# Changing a minibinder against a bacterial HIT domain-containing protein

Target, a bacterial HIT domain-containing protein: MTDCVFCKIIKGDIPCAKVYEDDDVLAFDDIHPMAPVHVILIPKNHIATLMDVDASHTDIAGRLIAAAQHVAKIKKVADGGFRAVFNCNADGGQVVFHLHMHLLGGRKLEDQLG

Starting binder: SNEEREERYEKRFLEILKEYLENNGYKFDLEAFLEVIAEKTDDPEELEFVKESARQFEELMHYESKVAQLDRQ

Predicted starting complex, target first:
Amino acid sequence: MTDCVFCKIIKGDIPCAKVYEDDDVLAFDDIHPMAPVHVILIPKNHIATLMDVDASHTDIAGRLIAAAQHVAKIKKVADGGFRAVFNCNADGGQVVFHLHMHLLGGRKLEDQLG
Amino acid sequence: SNEEREERYEKRFLEILKEYLENNGYKFDLEAFLEVIAEKTDDPEELEFVKESARQFEELMHYESKVAQLDRQ
Repeated sequence: MTDCVFCKIIKGDIPCAKVYEDDDVLAFDDIHPMAPVHVILIPKNHIATLMDVDASHTDIAGRLIAAAQHVAKIKKVADGGFRAVFNCNADGGQVVFHLHMHLLGGRKLEDQLG
Repeated sequence: SNEEREERYEKRFLEILKEYLENNGYKFDLEAFLEVIAEKTDDPEELEFVKESARQFEELMHYESKVAQLDRQ
């Protein structure tokens, strides 16, 4: 696997279980869910890490948060609650270098964050 | 060339993966997928390449999913 897997999903080369899509964001179910609801939200424009978000990416953070609200409503976890996670670089556990938010819910999540 | 052959094998891997995911509800089971590869590929060199690509894909996606659940440790 030599190219970005999330870019391949955006292009349709790898299919996904789409949950939400707009002009800027794609959200799909994780193929190895770690909670009853586990959705990956990505910008359609390739940005490698959270640290690479700059002025030329105005509003992408806001658009990801707005998309997460839509996803939470679709997945019926808005009222019960969910956890939204960005991992950045090696110590953060990032291995796919395309900015993504994990949305986890559908059960009581453990209190420990690290 | 080795690059042209590997590009062809990569394309084959993605074709089989696409069909598998569409037929299995967008869930991925490595052992089941390896059986599908064995049925669709007669060339031993291609078979080994596509199997290794499948193992790398599983490792990548599984690790990303596990670290998203920070309470597992």

Nothing was measured in a lab: all structures and effects came from computational prediction.

## Trial 1: Ala38Glu

Ala38Glu was expected to enhance affinity, and this variant became the parent sequence, the design on which further changes were made. Neither side chain at this position in the binder's helix 2 kept contact with the target, so the contacts did not explain the gain.

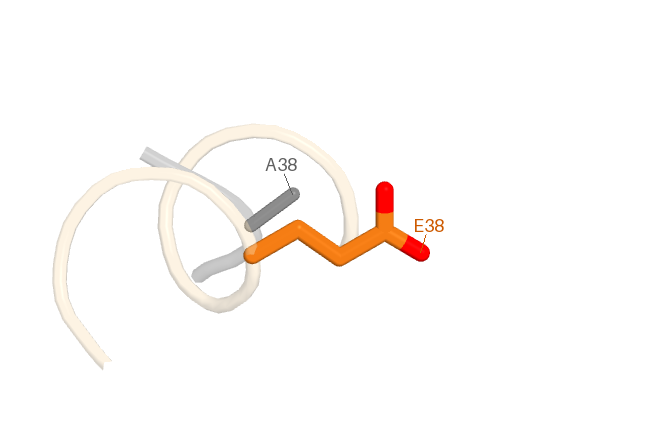
Ala38Glu, with the old side chain gray and the new one orange; target residues, blue in other close-ups, are too distant to appear. Throughout, dashed lines are the polar contacts of just the one model drawn; the discussion ignores those that don't recur across predictions.

## Trial 2: Val67Ala

Val67Ala left predicted affinity about the same and was not kept. Like valine, the smaller alanine in helix 3 rested against target Gly93. Its backbone gained a hydrogen bond to target Asn87, and binder Ala68 reached target Leu104, without evident benefit.

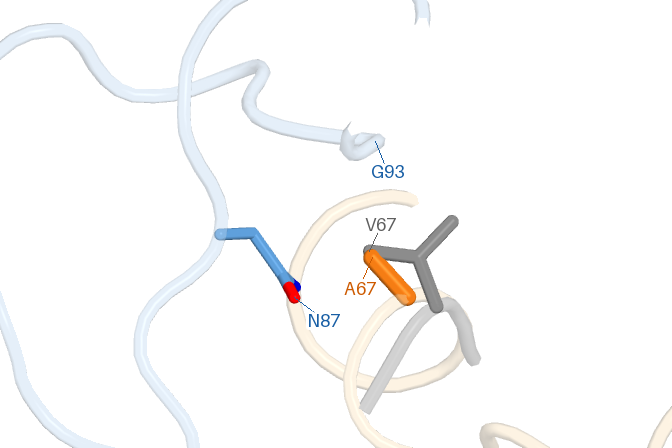
Val67Ala beside target Asn87 and Gly93.

## Trial 3: Leu60Ile/Glu64Thr/Ala68Trp/Leu70Trp

With Leu60Ile/Glu64Thr/Ala68Trp/Leu70Trp, expected affinity held steady, and the parent sequence stood. In helix 3, Ile60 only grazed target Val5, Val95 and Val96, while Thr64 lost glutamate's hydrogen bonds to target His100 and the Val95 and Val96 backbone. Bulky Trp68 traded target His102 for Met34, Leu104 and Leu113, and Trp70 stayed peripheral. New packing may have offset the losses.

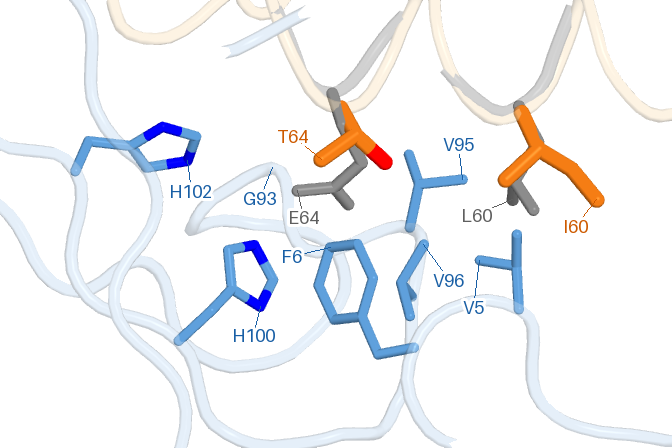
Glu64Thr and Leu60Ile near target Val5, Val95, Val96 and His100.

## Trial 4: Tyr26Val/Tyr63Ala/Arg72Asn

Predicted to enhance affinity, Tyr26Val/Tyr63Ala/Arg72Asn was carried forward. In a binder loop, Val26 kept target Cys16 and Ala17 but lost Pro15. Ala63 in helix 3 loosened contact with target Val95, and position 72 still had no steady partner. Elsewhere, binder Leu14 and Asp71 gained packing against target Lys8 and Glu110, respectively, but other contacts disappeared, leaving no clear cause.

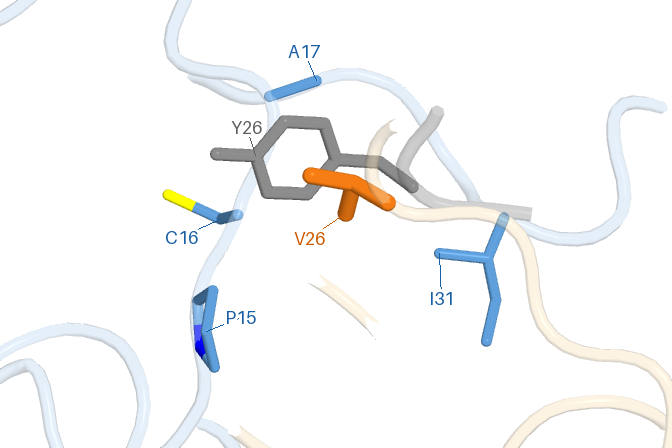
Tyr26Val beside target Pro15, Cys16, Ala17 and Ile31.

## Trial 5: Val26Phe

Val26Phe was expected to reduce affinity and was dropped. The ring reached target Pro15 as well as Cys16 and Ala17, so lost contact could not explain the decline.

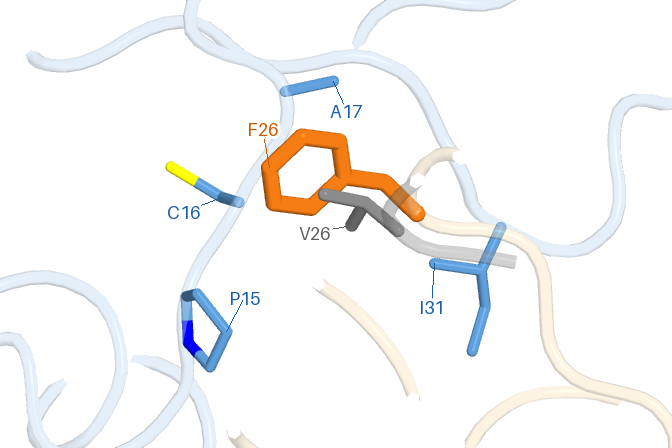
Val26Phe beside target Pro15, Cys16, Ala17 and Ile31.

## Trial 6: Met61Leu/His62Met/Leu70Met/Asp71Tyr

Met61Leu/His62Met/Leu70Met/Asp71Tyr made little difference to predicted affinity and was set aside. In helix 3, the shorter Leu61 kept target Ile31 but lost Val5, while Met62 preserved contact with target His32. In the binder's tail, Met70 gave up target Arg83 and Val85, and Tyr71 removed a negative charge near target Glu110. Relief of repulsion may have balanced the poorer packing.

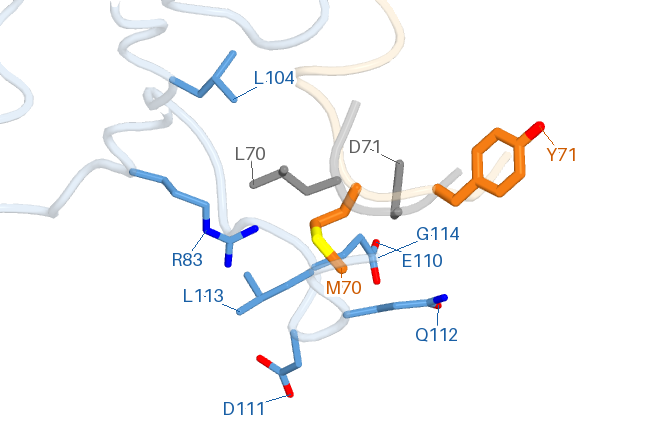
Asp71Tyr and Leu70Met near target Arg83, Glu110, Gln112 and Leu113.

## Trial 7: Val67Ala/Asp71Asn

The pair Val67Ala/Asp71Asn was expected to enhance affinity and entered the parent sequence. The Ala67 backbone again bonded to target Asn87. Neutral Asn71 exchanged aspartate's like-charge encounter with target Glu110 for a hydrogen bond to Gln112. Since Val67Ala alone had been neutral, the amide may have helped, although that earlier test used a different parent sequence.

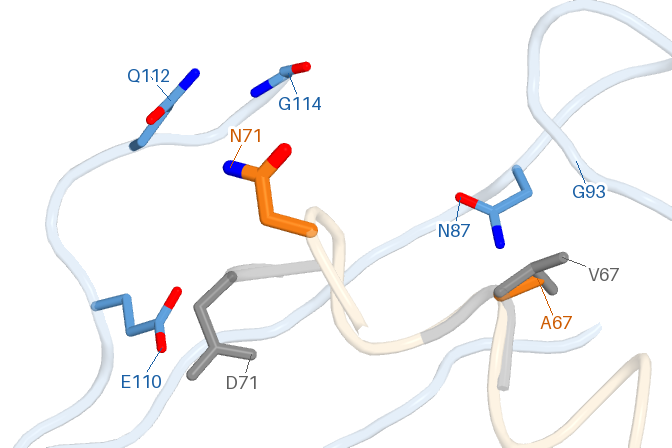
Asp71Asn and Val67Ala with target Asn87, Gly93, Glu110 and Gln112.

## Trial 8: Leu17Glu/Leu21Ile/Phe28Tyr/Leu60Met

Leu17Glu/Leu21Ile/Phe28Tyr/Leu60Met reduced predicted affinity and was discarded. In helix 1, Glu17 largely lost leucine's contact with target Ile14, while Ile21 stayed on Pro15. Loop residue Tyr28 lost an already faint contact, and Met60 kept target Val5 and Val96 but not Val95. Placing a charge beside hydrophobic Ile14 was one plausible cost.

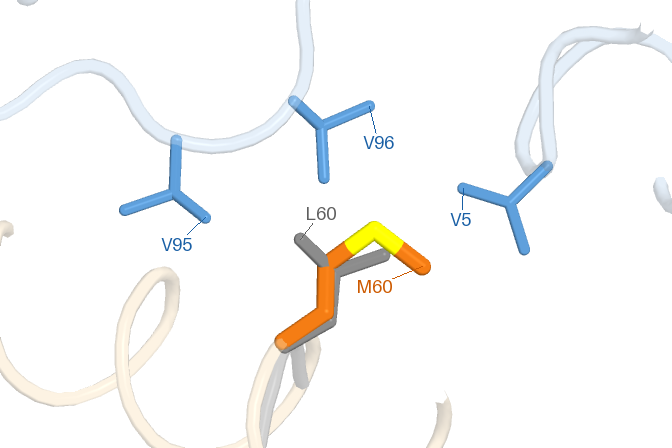
Leu60Met among target Val5, Val95 and Val96.

## Trial 9: Val26Trp/Ala68Asn/Gln69Val

Val26Trp/Ala68Asn/Gln69Val was expected to reduce affinity sharply and was rejected. Trp26 kept valine's partners, Asn68 hydrogen-bonded to target Asn87, His100 and His102, and Val69 added target Leu104. However, the binder's helix 1 lost contacts with target Lys8 and Ile14, including Glu10's salt bridge. Those losses, or the cost of stripping water from an amide, may have outweighed the new bonds.

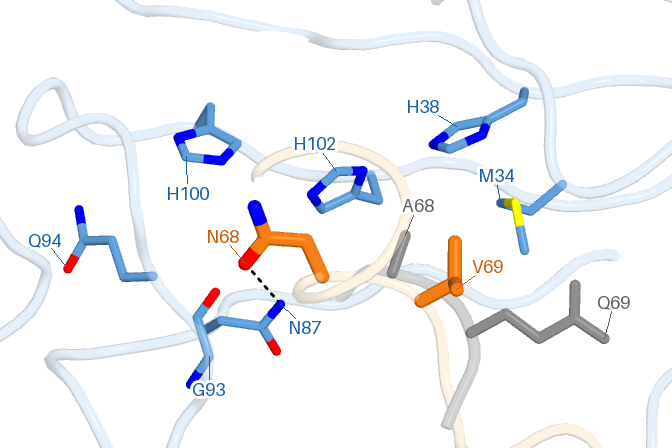
Ala68Asn and Gln69Val near target Met34, Asn87, His100 and His102.

## Trial 10: Glu3Trp/Glu10Thr/Glu22Ser/Asn72Phe

Expected affinity fell with Glu3Trp/Glu10Thr/Glu22Ser/Asn72Phe, so the parent sequence stayed. In helix 1, position 3 remained without a partner, Thr10 lost the salt bridge to target Lys8, and Ser22 only brushed Pro15. In the tail, Phe72 gained target Gly114, perhaps too little to compensate.

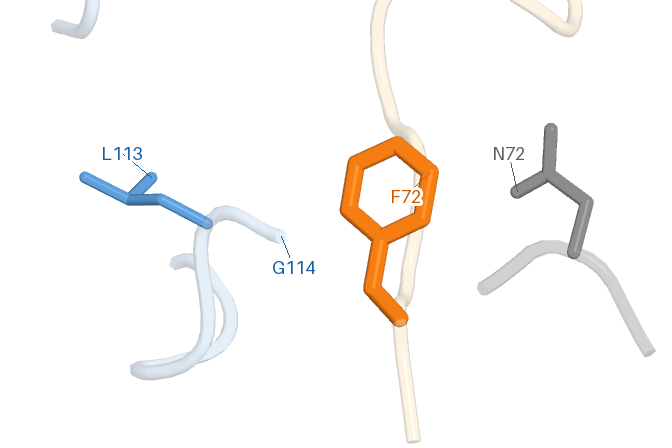
Asn72Phe near target Leu113 and Gly114, with the old binder superimposed on the new pose.

## Trial 11: Glu64Asp

Glu64Asp was expected to enhance affinity and was adopted. The shorter acid in helix 3 kept its hydrogen bonds to target His100 and His102, but lost those to the Val95 and Val96 backbone and sat near negatively charged target Asp30. A better fit against the histidines may have outweighed both drawbacks.

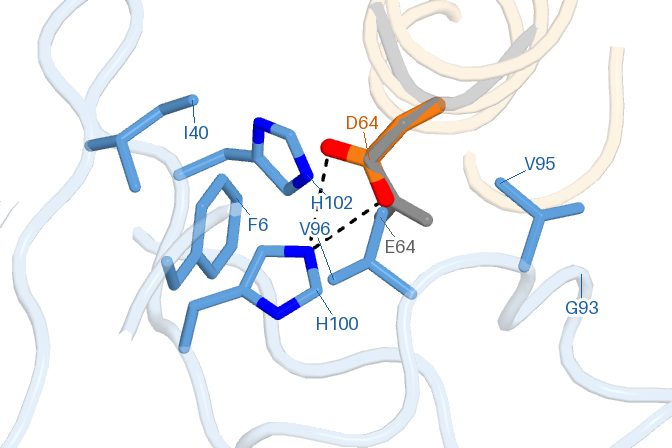
Glu64Asp with target Val95, Val96, His100 and His102.

## Trial 12: Lys18Arg/Val26Phe/Lys27Leu/Glu58His

Together, Lys18Arg/Val26Phe/Lys27Leu/Glu58His enhanced predicted affinity and joined the parent sequence. Arg18 in helix 1 added a hydrogen bond to the target's Gly12 backbone, whereas His58 in helix 3 lost one to His32. In the loop, Phe26 kept valine's partners, Leu27 gained target Pro33, and unchanged Phe28 settled against target Ile31, its backbone bonding to Ile31 and His32. Val26Phe alone had been unfavorable, so its companions may have accommodated it or simply outweighed it.

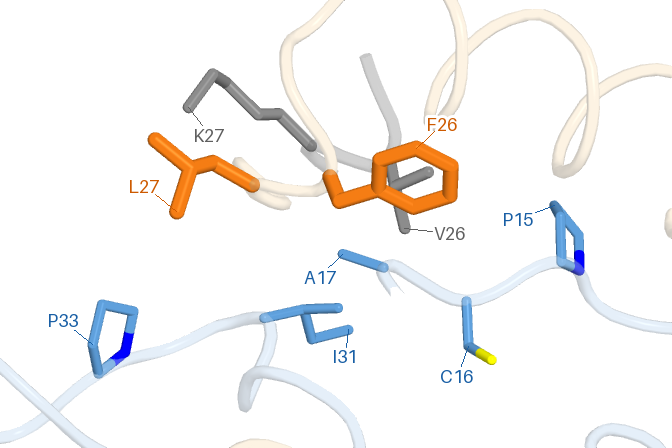
Val26Phe and Lys27Leu with target Pro15, Cys16, Ala17, Ile31 and Pro33.

## Trial 13: Glu10Tyr/Arg18Pro/His62Asn

Glu10Tyr/Arg18Pro/His62Asn was expected to reduce affinity and was not retained. Tyr10 touched target Lys8 but could not form the salt bridge, Pro18 lost the bond to target Gly12, and Asn62 stayed against His32. Proline lacks a backbone NH and may also have disturbed helix 1.

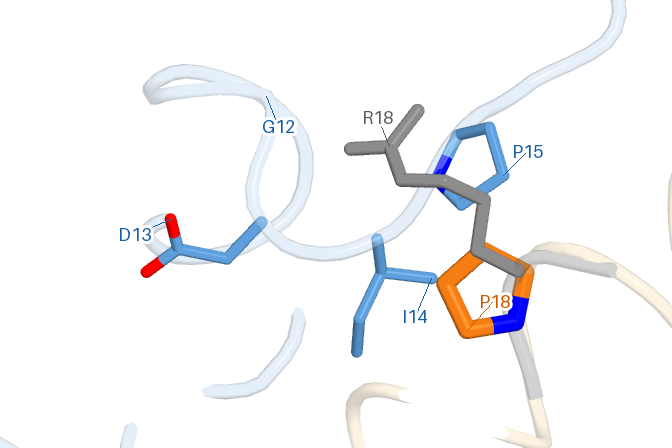
Arg18Pro beside target Gly12, Asp13, Ile14 and Pro15.

## Trial 14: Arg18Met/Ala67Lys/Gln69Glu

Reduced affinity was predicted for Arg18Met/Ala67Lys/Gln69Glu, which was dropped. Met18 kept target Pro15 but could not donate arginine's hydrogen bond to Gly12. Lys67 retained alanine's contacts, and Glu69 in the tail gained a salt bridge to target Arg107. Both trials replacing Arg18 suggested that its bond mattered, though neither isolated it.

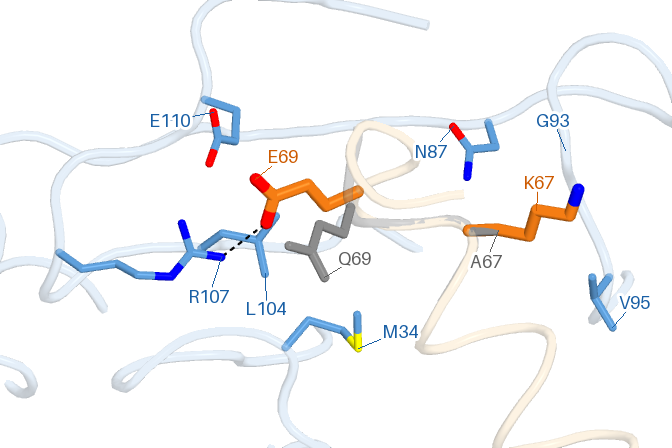
Gln69Glu and Ala67Lys near target Met34, Asn87, Gly93 and Arg107.

## Trial 15: Phe28Gln

On its own, Phe28Gln was expected to reduce affinity greatly, and it was rejected. Glutamine still touched target His32 but lost the packing against Ile31 and both backbone hydrogen bonds. Binder Phe26 also shifted from target Pro15, Cys16 and Ala17 to Pro33. The ring at position 28 probably held the whole loop in place.

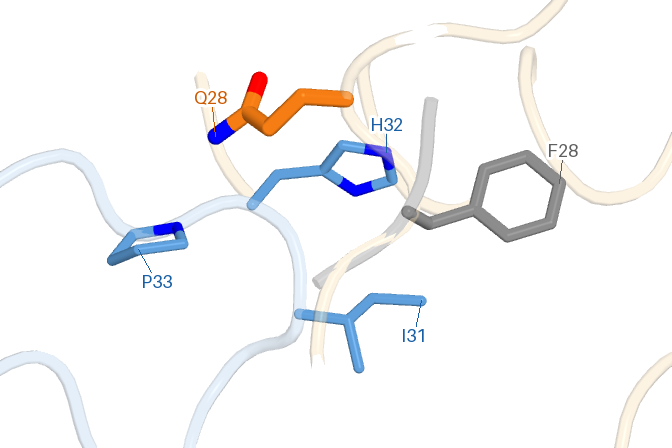
Phe28Gln near target Ile31, His32 and Pro33, with the old binder superimposed on the new pose.

## Trial 16: Leu60Tyr/Lys66Met

Leu60Tyr/Lys66Met lowered expected affinity and was left out. Both helix 3 positions kept their target partners, Val5, Val95 and Val96 for Tyr60 and Met34 for Met66. The contacts gave no explanation, though a large ring with a hydroxyl may have suited the valines less than leucine did.

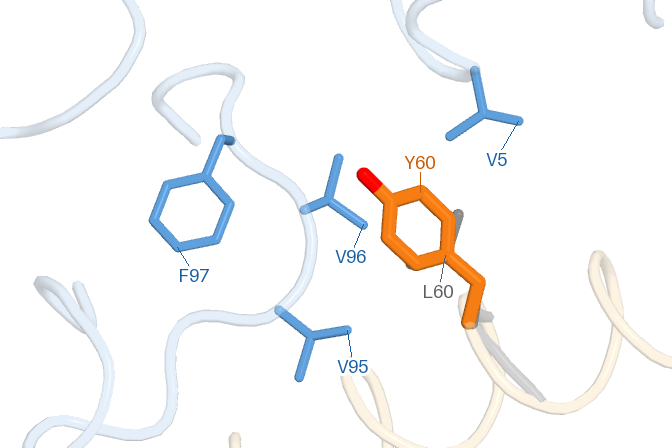
Leu60Tyr among target Val5, Val95, Val96 and Phe97.

## Trial 17: Leu14Gln/Asn71Asp

Predicted affinity was essentially unchanged by Leu14Gln/Asn71Asp, and the parent sequence stood. Polar Gln14 in helix 1 lost target Ile14, and Asp71 lost a faint contact with target Gln112. Neither contact appeared essential in this setting.

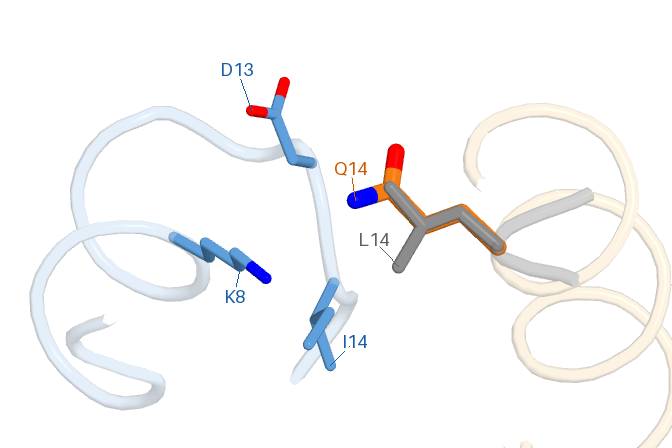
Leu14Gln beside target Lys8, Asp13 and Ile14.

## What the predictions favored

The best design came from trial 12 and was expected to have far higher affinity than the start. Relative to the starting binder, it carried Lys18Arg/Tyr26Phe/Lys27Leu/Ala38Glu/Glu58His/Tyr63Ala/Glu64Asp/Val67Ala/Asp71Asn/Arg72Asn.

Final binder: SNEEREERYEKRFLEILREYLENNGFLFDLEAFLEVIEEKTDDPEELEFVKESARQFHELMHADSKAAQLNNQ

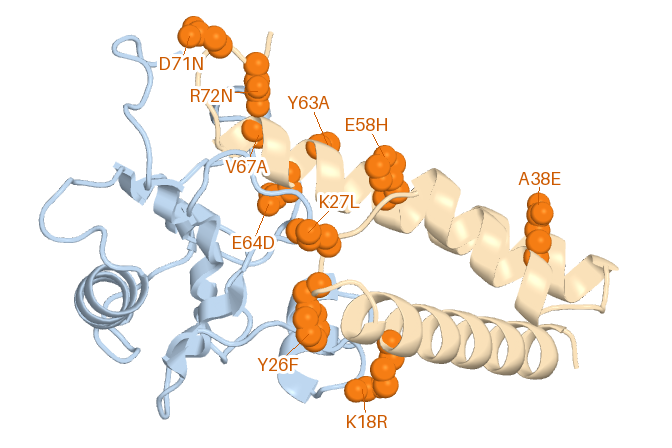
The final complex, with the target pale blue, the binder pale orange and side chains that differ from the start as orange spheres.

In the binder's loop, the predictions favored phenylalanine at position 28 against target Ile31 and His32, accompanied by hydrophobic residues at 26 and 27 over target Pro15 to Ala17 and Pro33. In helix 3, they favored a short acid at 64 bonding to target His100 and His102. Single changes supported the choices at 28 and 64.

Other preferences rested on combined changes or persistent contacts. Helix 1 did best with an acid at 10 for target Lys8, arginine at 18 for the Gly12 backbone, and leucines at 17 and 21 for Ile14 and Pro15. Nonpolar binder residues Phe57, Leu60 and Met61 covered the target patch formed by Val5, Ile31, Val95 and Val96. Binder Ser65 bonded to target Asp30, and alanines sufficed at 67 and 68.

The predictions most clearly disfavored glutamine at binder position 28. They also went against combinations that removed Glu10 or Arg18, put a charge at 17, placed tyrosine or methionine at 60, or paired tryptophan at 26 with asparagine at 68. Extra bulk or extra hydrogen bonds did not reliably raise predicted affinity.